The target is the bacterial translation repressor RelE.

Target sequence: MSYTVVLTNPAKKQIRKLPRSVQEQIIFMLEGLSEDPRPYHSTKLVGHQTAWRIKVGQYRVIYDIFDAELVVSVVRAAHRREVYR

Starting nanobody, numbered sequentially along the chain: QVQLVESGGGSVQAGGSLRLSCAASGYTSSIRSYGWFRQAPGKEREGVAALLVLSGSTYYADSVKGRFTVSLDNAKNTVYLQMNSLKPEDTALYYCAADSILLKLSLKPEDYFYWGQGTQVTVSA

Computed backbone of the complex, before any changes:
């Protein structure tokens, strides 16, 4: 079962501004979500129905999982100090 | 950075075939998606074909489905568009596009960050 991984416009802009190596690490991780949207190192966000978080170095990627549609929607990618703003 | 250079355009009679090539150079390991687009005089740029690097999945505009085939030689960083059964309405400037964060098939020009200069295809009746 394969999920479509999409980035919201805010997430695209955030990722594009990151260092190239960080962009590659994030994109590699996101590609894996198509086959497994809940990998071992991901965390479900408390108080959210669909939101999950993965750590990539000093950065955090927030995404929603929509199982009925088989969609992973990446909503935020930011440095750990900024991601909860 | 990524650079894209199209080649293989030219003139052909209706019913003929052409194969376009798009050679990618620079930081090509970052590319996740490719697209082919075209623009005829007085018309908007339209998507023709899309390809995802990881899965090899492809998608085509209805106007070219069954006639055009997109493929990738990942070892050469070269994307091809095989155009068969060409019609005069296929006449356009053809562009190759690529993106490093686009993870779905898309025929929307705004989803692609890198663009080539284009190669002209002219199909005479």
């Amino acid at each position: 079962m394969s999920y479509t991984v999409v980035l919201t416009n805010p997430a695209k802009k955030q990722i594009r501004k990151l260092p190239r190596s960080v962009q590659e690490q994030i994109i590699f991780m996101l590609e894996g979500l198509s086959e497994d949207p809940r990998p071992y190192h991901s965390t479900k966000l408390v108080g959210h129905q669909t939101a999950w978080r993965i750590k990539v170095g000093q950065y955090r990627v927030i995404y929603d999982i929509f199982d009925a549609e088989l969609v992973v929607s990446v909503v935020r990618a930011a440095h750990r100090r900024e991601v909860y703003r | 950075q990524v650079q894209l250079v199209e080649s293989g355009g030219g003139s052909v009679q209706a019913g003929g075939s052409l194969r376009l090539s798009c050679a990618a150079s620079g930081y090509t390991s970052s590319i996740r998606s490719y697209g082919w687009f075209r623009q005829a005089p007085g018309k908007e740029r339209e998507g023709v074909a899309a390809l995802l690097v990881l899965s090899g999945s492809t998608y085509y505009a209805d106007s070219v489905k069954g006639r055009f085939t997109v493929s990738l030689d990942n070892a050469k960083n070269t994307v091809y568009l095989q155009m068969n059964s060409l019609k005069p309405e296929d006449t356009a400037l053809y562009y190759c596009a690529a993106d490093s964060i686009l993870l779905k098939l898309s025929l929307k020009p705004e989803d692609y960050f890198y663009w080539g200069q284009g190669t002209q295809v002219t199909v005479s009746a």

All structures and outcomes here are model predictions, untested by experiment.

## Trial 1

Q: Evaluate the effect of Y27->G + L103->F + F113->H on the binder's affinity.

A: Predicted affinity decreases. In the starting binder, Y27 in CDR1 lies against target R20 and hydrogen-bonds to E24. In CDR3, L103 meets target V5, L30 and E31, and F113 meets R16. The variant cannot be placed reliably, and no single edit can be blamed.

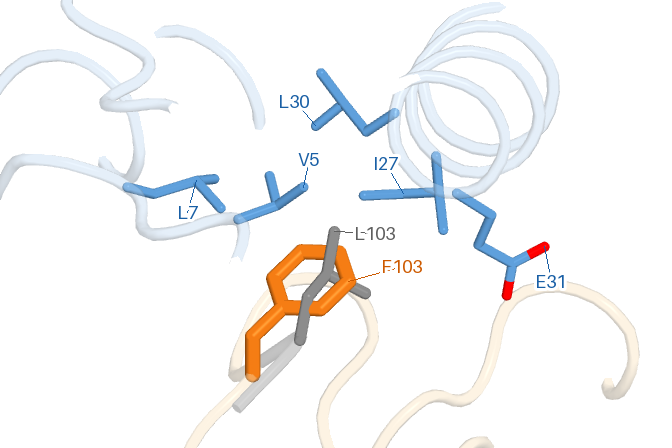
L103->F near target V5, L7, I27, L30 and E31, with the old side chain gray, the new one orange and target residues blue. Dashes in these pictures mark polar contacts in a single prediction; the text counts only contacts that most of the models share.

## Trial 2

Q: Any binding penalty from D99->S?

A: Yes, a predicted penalty. Binder D99 in CDR3 forms a salt bridge with target R16. Neutral serine cannot replace that charge pairing, which may be why the modelled complex becomes uncertain.

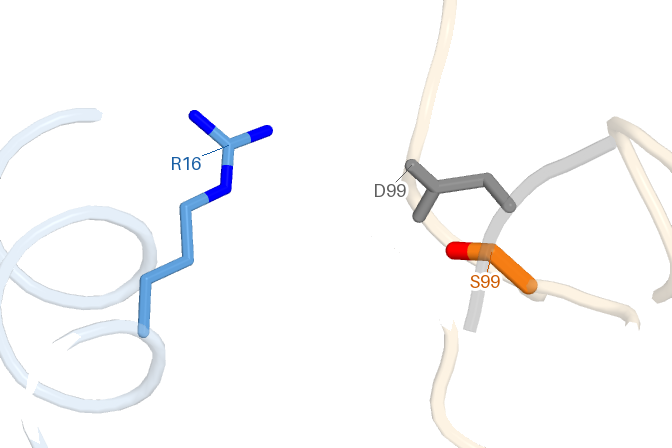
D99->S beside target R16.

## Trial 3

Q: Would dropping S100->F from the panel mean missing a better binder?

A: No, predicted binding declines. Binder S100 only grazes target R16 and I27. With phenylalanine, no dependable binding mode emerges, perhaps because the ring has too little room.

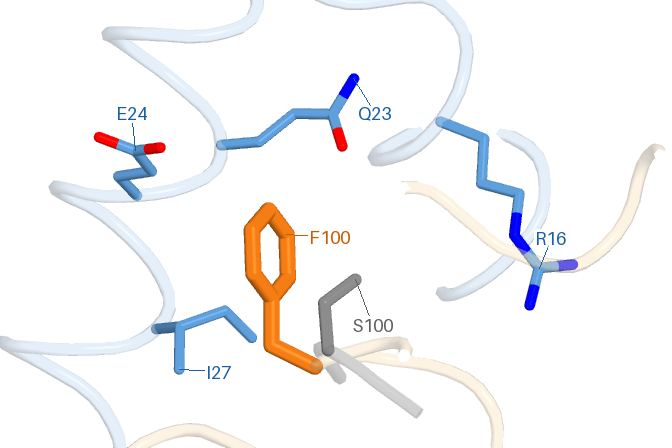
S100->F near target R16, Q23, E24 and I27.

## Trial 4

Q: Rate Y27->L + D99->L + S100->I as a modification to binding.

A: Harmful, the model predicts. These greasy side chains cannot make binder Y27's hydrogen bond to target E24 or binder D99's salt bridge to target R16, and they add bulk at position 100. The placement is unreliable, and the effects cannot be separated.

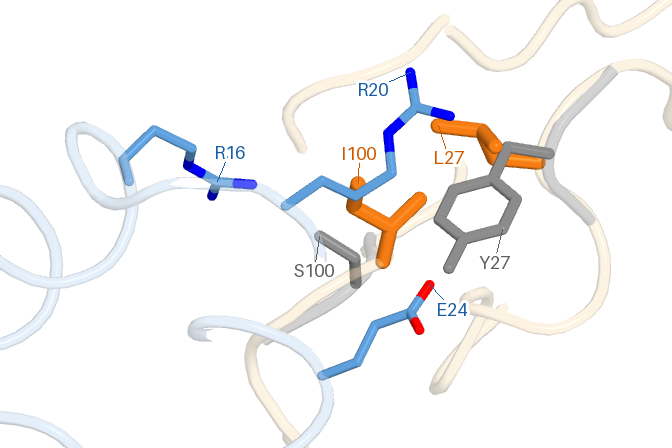
Y27->L and S100->I laid onto the earlier design's pose, with target R16, R20 and E24.

## Trial 5

Q: Would K104->S be a step backward for this binder?

A: No, it is a large predicted step forward. Binder K104 in CDR3 rests against V6 on a target strand, while serine only brushes T4, V5 and V6. Next door, binder L103 gains contact with target I27. Shedding the long, charged side chain may let the loop settle better. This becomes the running best.

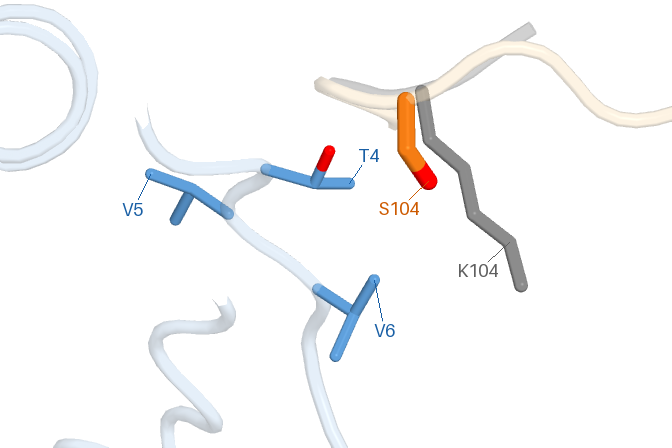
K104->S beside target T4, V5 and V6.

## Trial 6

Q: Does the binder bind the target better with S100->R?

A: No, it is predicted to bind far worse, and no credible complex emerges. Arginine puts a long, positive side chain where serine sits close to target R16. Charge repulsion may contribute, but neutral phenylalanine also does poorly here, so size is the likelier shared cause.

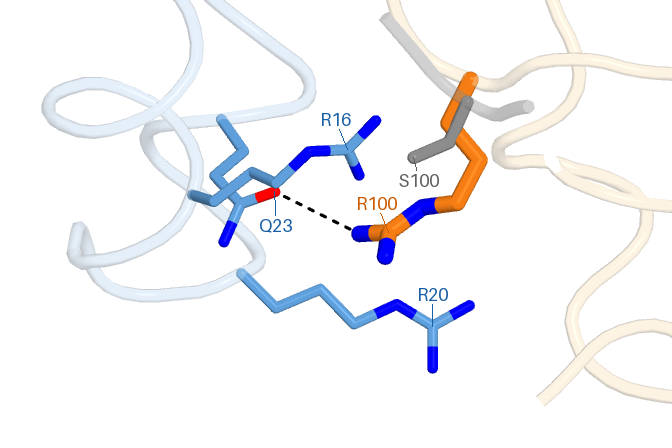
S100->R near target R16, R20 and Q23.

## Trial 7

Q: Evaluate the effect of F113->E on affinity.

A: Predicted affinity increases. Glutamate keeps the ring's contact with target R16 and adds salt bridges to R16 and R20, while binder Y114 gains a hydrogen bond to R20. A polar side chain seems to suit these arginines better than phenylalanine does. The edit joins K104->S in the running best.

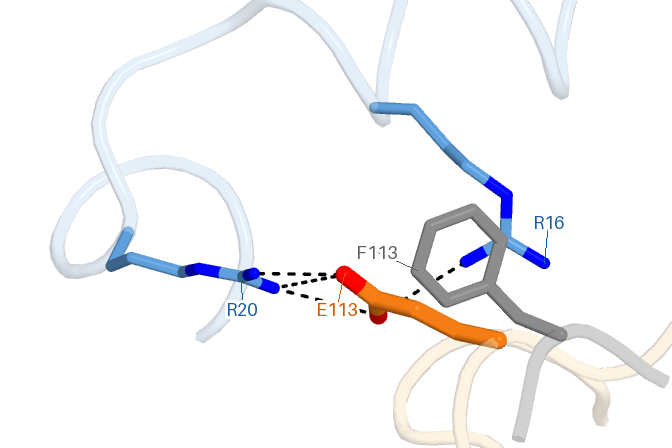
F113->E with target R16 and R20.

## Trial 8

Q: Any binding penalty from Y27->N + S104->L + D111->W?

A: Yes, a large predicted penalty. The edits replace the tyrosine that hydrogen-bonds to target E24, enlarge the serine beside the target strand, and remove binder D111's salt bridge to target K12. Any of these could matter, and the variant's position on the target is too uncertain to say which.

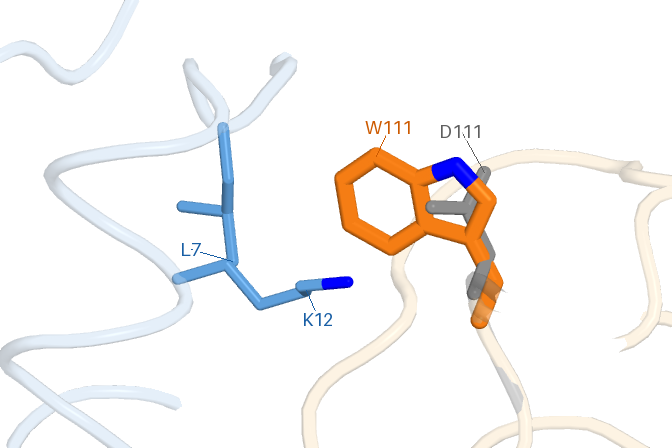
D111->W near target L7 and K12.

## Trial 9

Q: Would leaving out S104->Y mean missing a better binder?

A: No, modelled binding declines. Tyrosine leans on target V6, much as the original lysine does, and binder L54 in CDR2 loses contact with target E31. Both long side chains fare worse than serine, suggesting that bulk here disturbs the fit elsewhere.

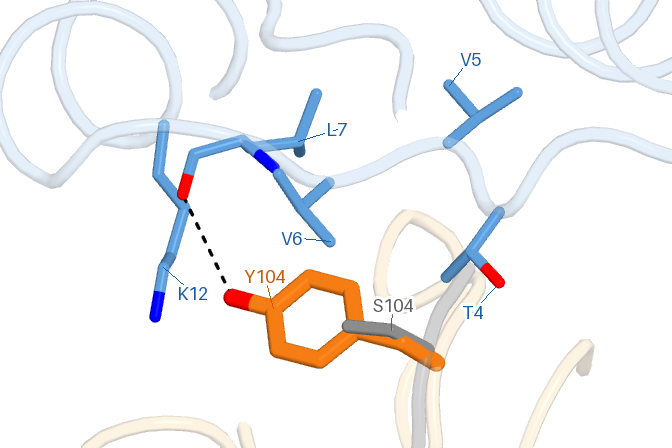
S104->Y near target T4, V5, V6, L7 and K12.

## Trial 10

Q: Rate S29->Y + L103->I + Y114->F as a modification to binding.

A: Beneficial, by prediction. Binder S29 has no lasting target contact, whereas Y29 lies against target R20 and E24. Target E24 parts from binder Y27 and instead takes a hydrogen bond from the binder's S30 backbone and a salt bridge from its R32.

Binder I103 keeps target V5 and E31 but gives up leucine's contacts with L7, I27 and L30. Binder F114, lacking the hydroxyl, loses the hydrogen bond to target R20. The CDR1 rearrangement may outweigh these losses, though the trial isolates no edit. All three enter the running best.

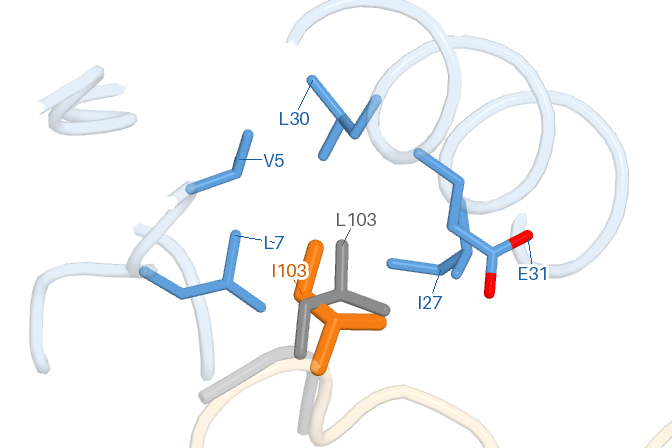
L103->I near target V5, L7, I27, L30 and E31.

## Trial 11

Q: Would D111->Y be a step backward?

A: Yes, predicted binding worsens. Binder D111 makes a salt bridge to target K12 and a backbone hydrogen bond to R16. Tyrosine instead rests against K12 and hydrogen-bonds to target N9. Binder S100 also gains a hydrogen bond to target R20, and binder E113 presses against R16, but these gains apparently do not repay the lost bonds.

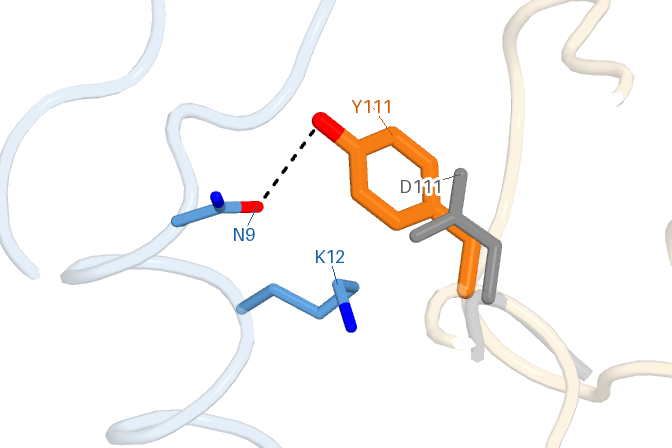
D111->Y with target N9 and K12.

## Trial 12

Q: Does the binder bind better with D99->E + I101->F + S104->T?

A: No, far worse in the model, with no trustworthy placement. Binder I101 nestles among target L7, K12, I15, R16 and I27, while D99 pairs with R16 and S104 touches V6. Each edit keeps the general chemistry but adds size, so crowding is plausible, though it cannot be traced to one position.

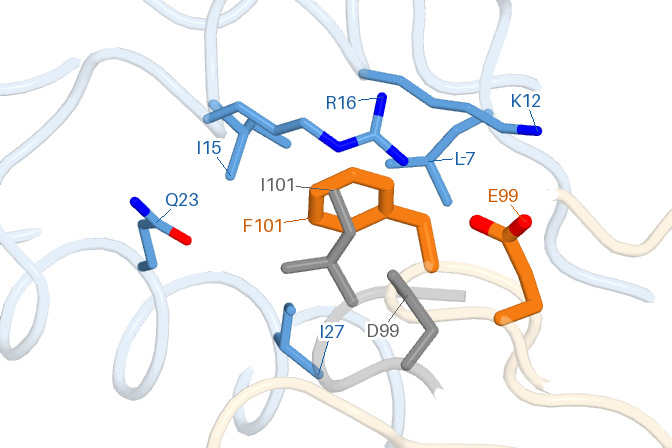
I101->F and D99->E near target L7, K12, I15, R16, Q23 and I27.

## Trial 13

Q: Evaluate the effect of L54->R on affinity.

A: There is no discernible effect on predicted affinity. Arginine keeps leucine's contact with target E31 and adds a salt bridge to it. Binder R32 already pairs with E31, so another positive partner may add little. The running best keeps L54.

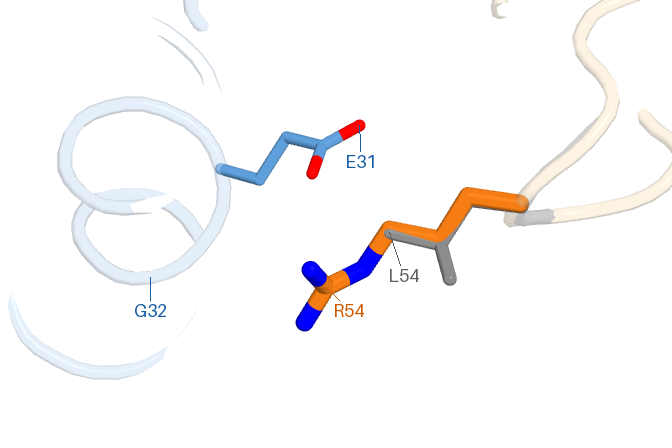
L54->R near target E31 and G32.

## Trial 14

Q: Any binding penalty from Y29->F?

A: Yes, the model predicts one. Phenylalanine stays against target E24 but loses R20, and the bonds from binder S30 and R32 to E24 disappear. Binder Y27 regains its hydrogen bond to E24 and binder I103 reaches target L30, without making up the difference. The tyrosine hydroxyl seems to help hold CDR1 in its more favorable arrangement.

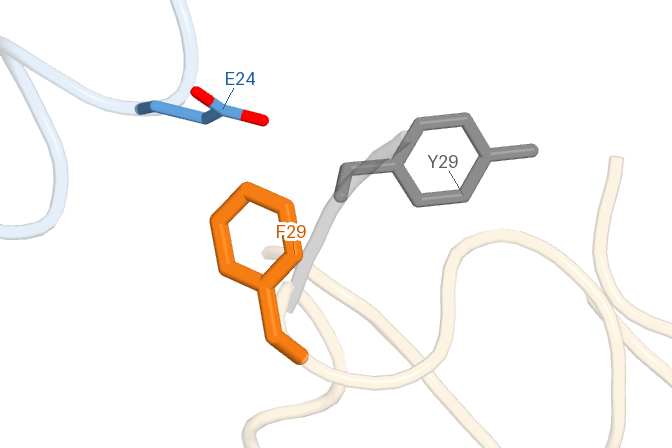
Y29->F beside target E24, with the old binder laid onto the new pose.

## Trial 15

Q: Would skipping E113->N mean missing a better binder?

A: No, it is expected to bind about the same. Asparagine touches target R16 but forfeits the salt bridges to R16 and R20. Binder Y29 loses target E24 and binder D111 loses its backbone bond to R16, while binder I103 gains target L30. The contacts do not explain the tie, but it suggests that polarity matters more than charge at position 113. The running best keeps E113.

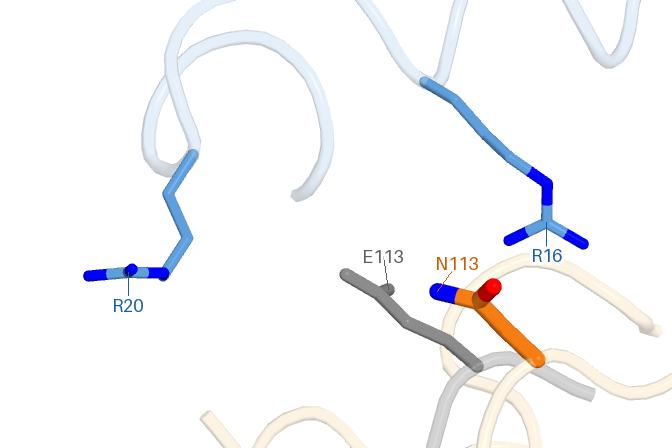
E113->N with target R16 and R20.

## Trial 16

Q: Rate I101->W as a modification to binding.

A: Harmful, according to the prediction. Tryptophan keeps target L7, K12, I15 and R16 but loses I27, and the binder shifts. Binder Y29, S30 and R32 lose their hold on target E24, and R32 ends up near the like-charged target R16. Binder L52 and L54 find new contacts with target E31 and E24, respectively, but the ring seems too large to preserve the earlier fit.

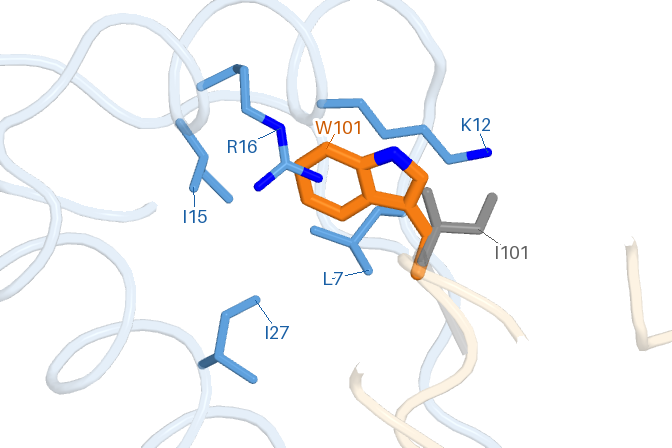
I101->W with target L7, K12, I15, R16 and I27, the old binder laid onto the new pose.

## Trial 17

Q: Would I101->Q be a step backward?

A: Yes, predicted binding worsens sharply, and the model finds no convincing complex. Isoleucine sits against target L7, I15 and I27, alongside K12 and R16. Glutamine would put a polar amide into this largely greasy patch, probably without suitable hydrogen-bond partners.

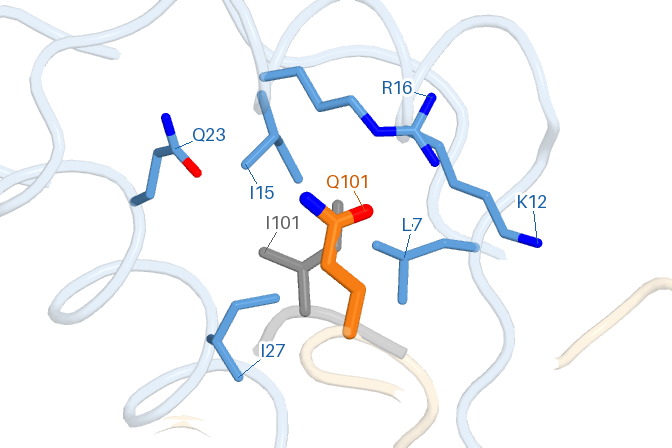
I101->Q near target L7, K12, I15, R16, Q23 and I27.

## What RelE wants from a binder

The best design overall comes from trial 10 and carries S29->Y + L103->I + K104->S + F113->E + Y114->F. It is predicted to bind far better than the start, with a confidently modelled interface.

Final sequence: QVQLVESGGGSVQAGGSLRLSCAASGYTYSIRSYGWFRQAPGKEREGVAALLVLSGSTYYADSVKGRFTVSLDNAKNTVYLQMNSLKPEDTALYYCAADSILISLSLKPEDYEFWGQGTQVTVSA

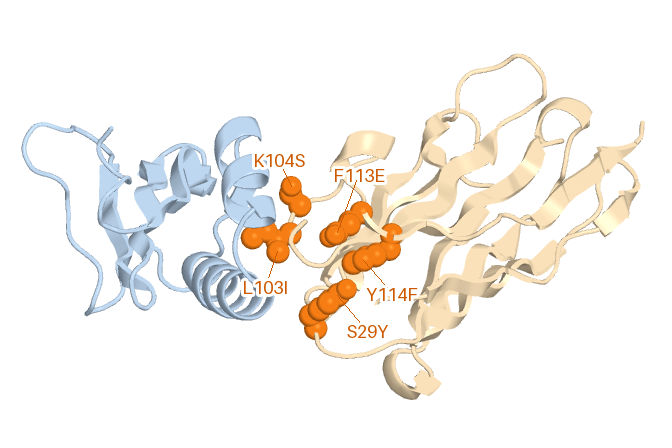
The whole final complex, with the target pale blue, the binder pale orange and side chains that differ from the start as orange spheres.

The predictions favor a medium-sized hydrophobic side chain at binder position 101, against target L7, I15 and I27, with an aliphatic neighbor at 103 against V5 and E31. Around this core, they favor aspartates at binder 99 and 111 for target R16 and K12, and a polar residue, glutamate or asparagine, at 113 beside R16.

On the acidic side of the site, the favored arrangement has binder Y29 against target R20 and E24, the binder's S30 backbone bonded to E24, and its R32 bridging E24 and E31. Binder position 54 accepts leucine or arginine, while 100 and 104 do best as small serines.

The predictions argue against bulk at binder 100 or 104, an oversized or polar residue at 101, removing the charge at 99 or 111, and removing the hydroxyl of Y29.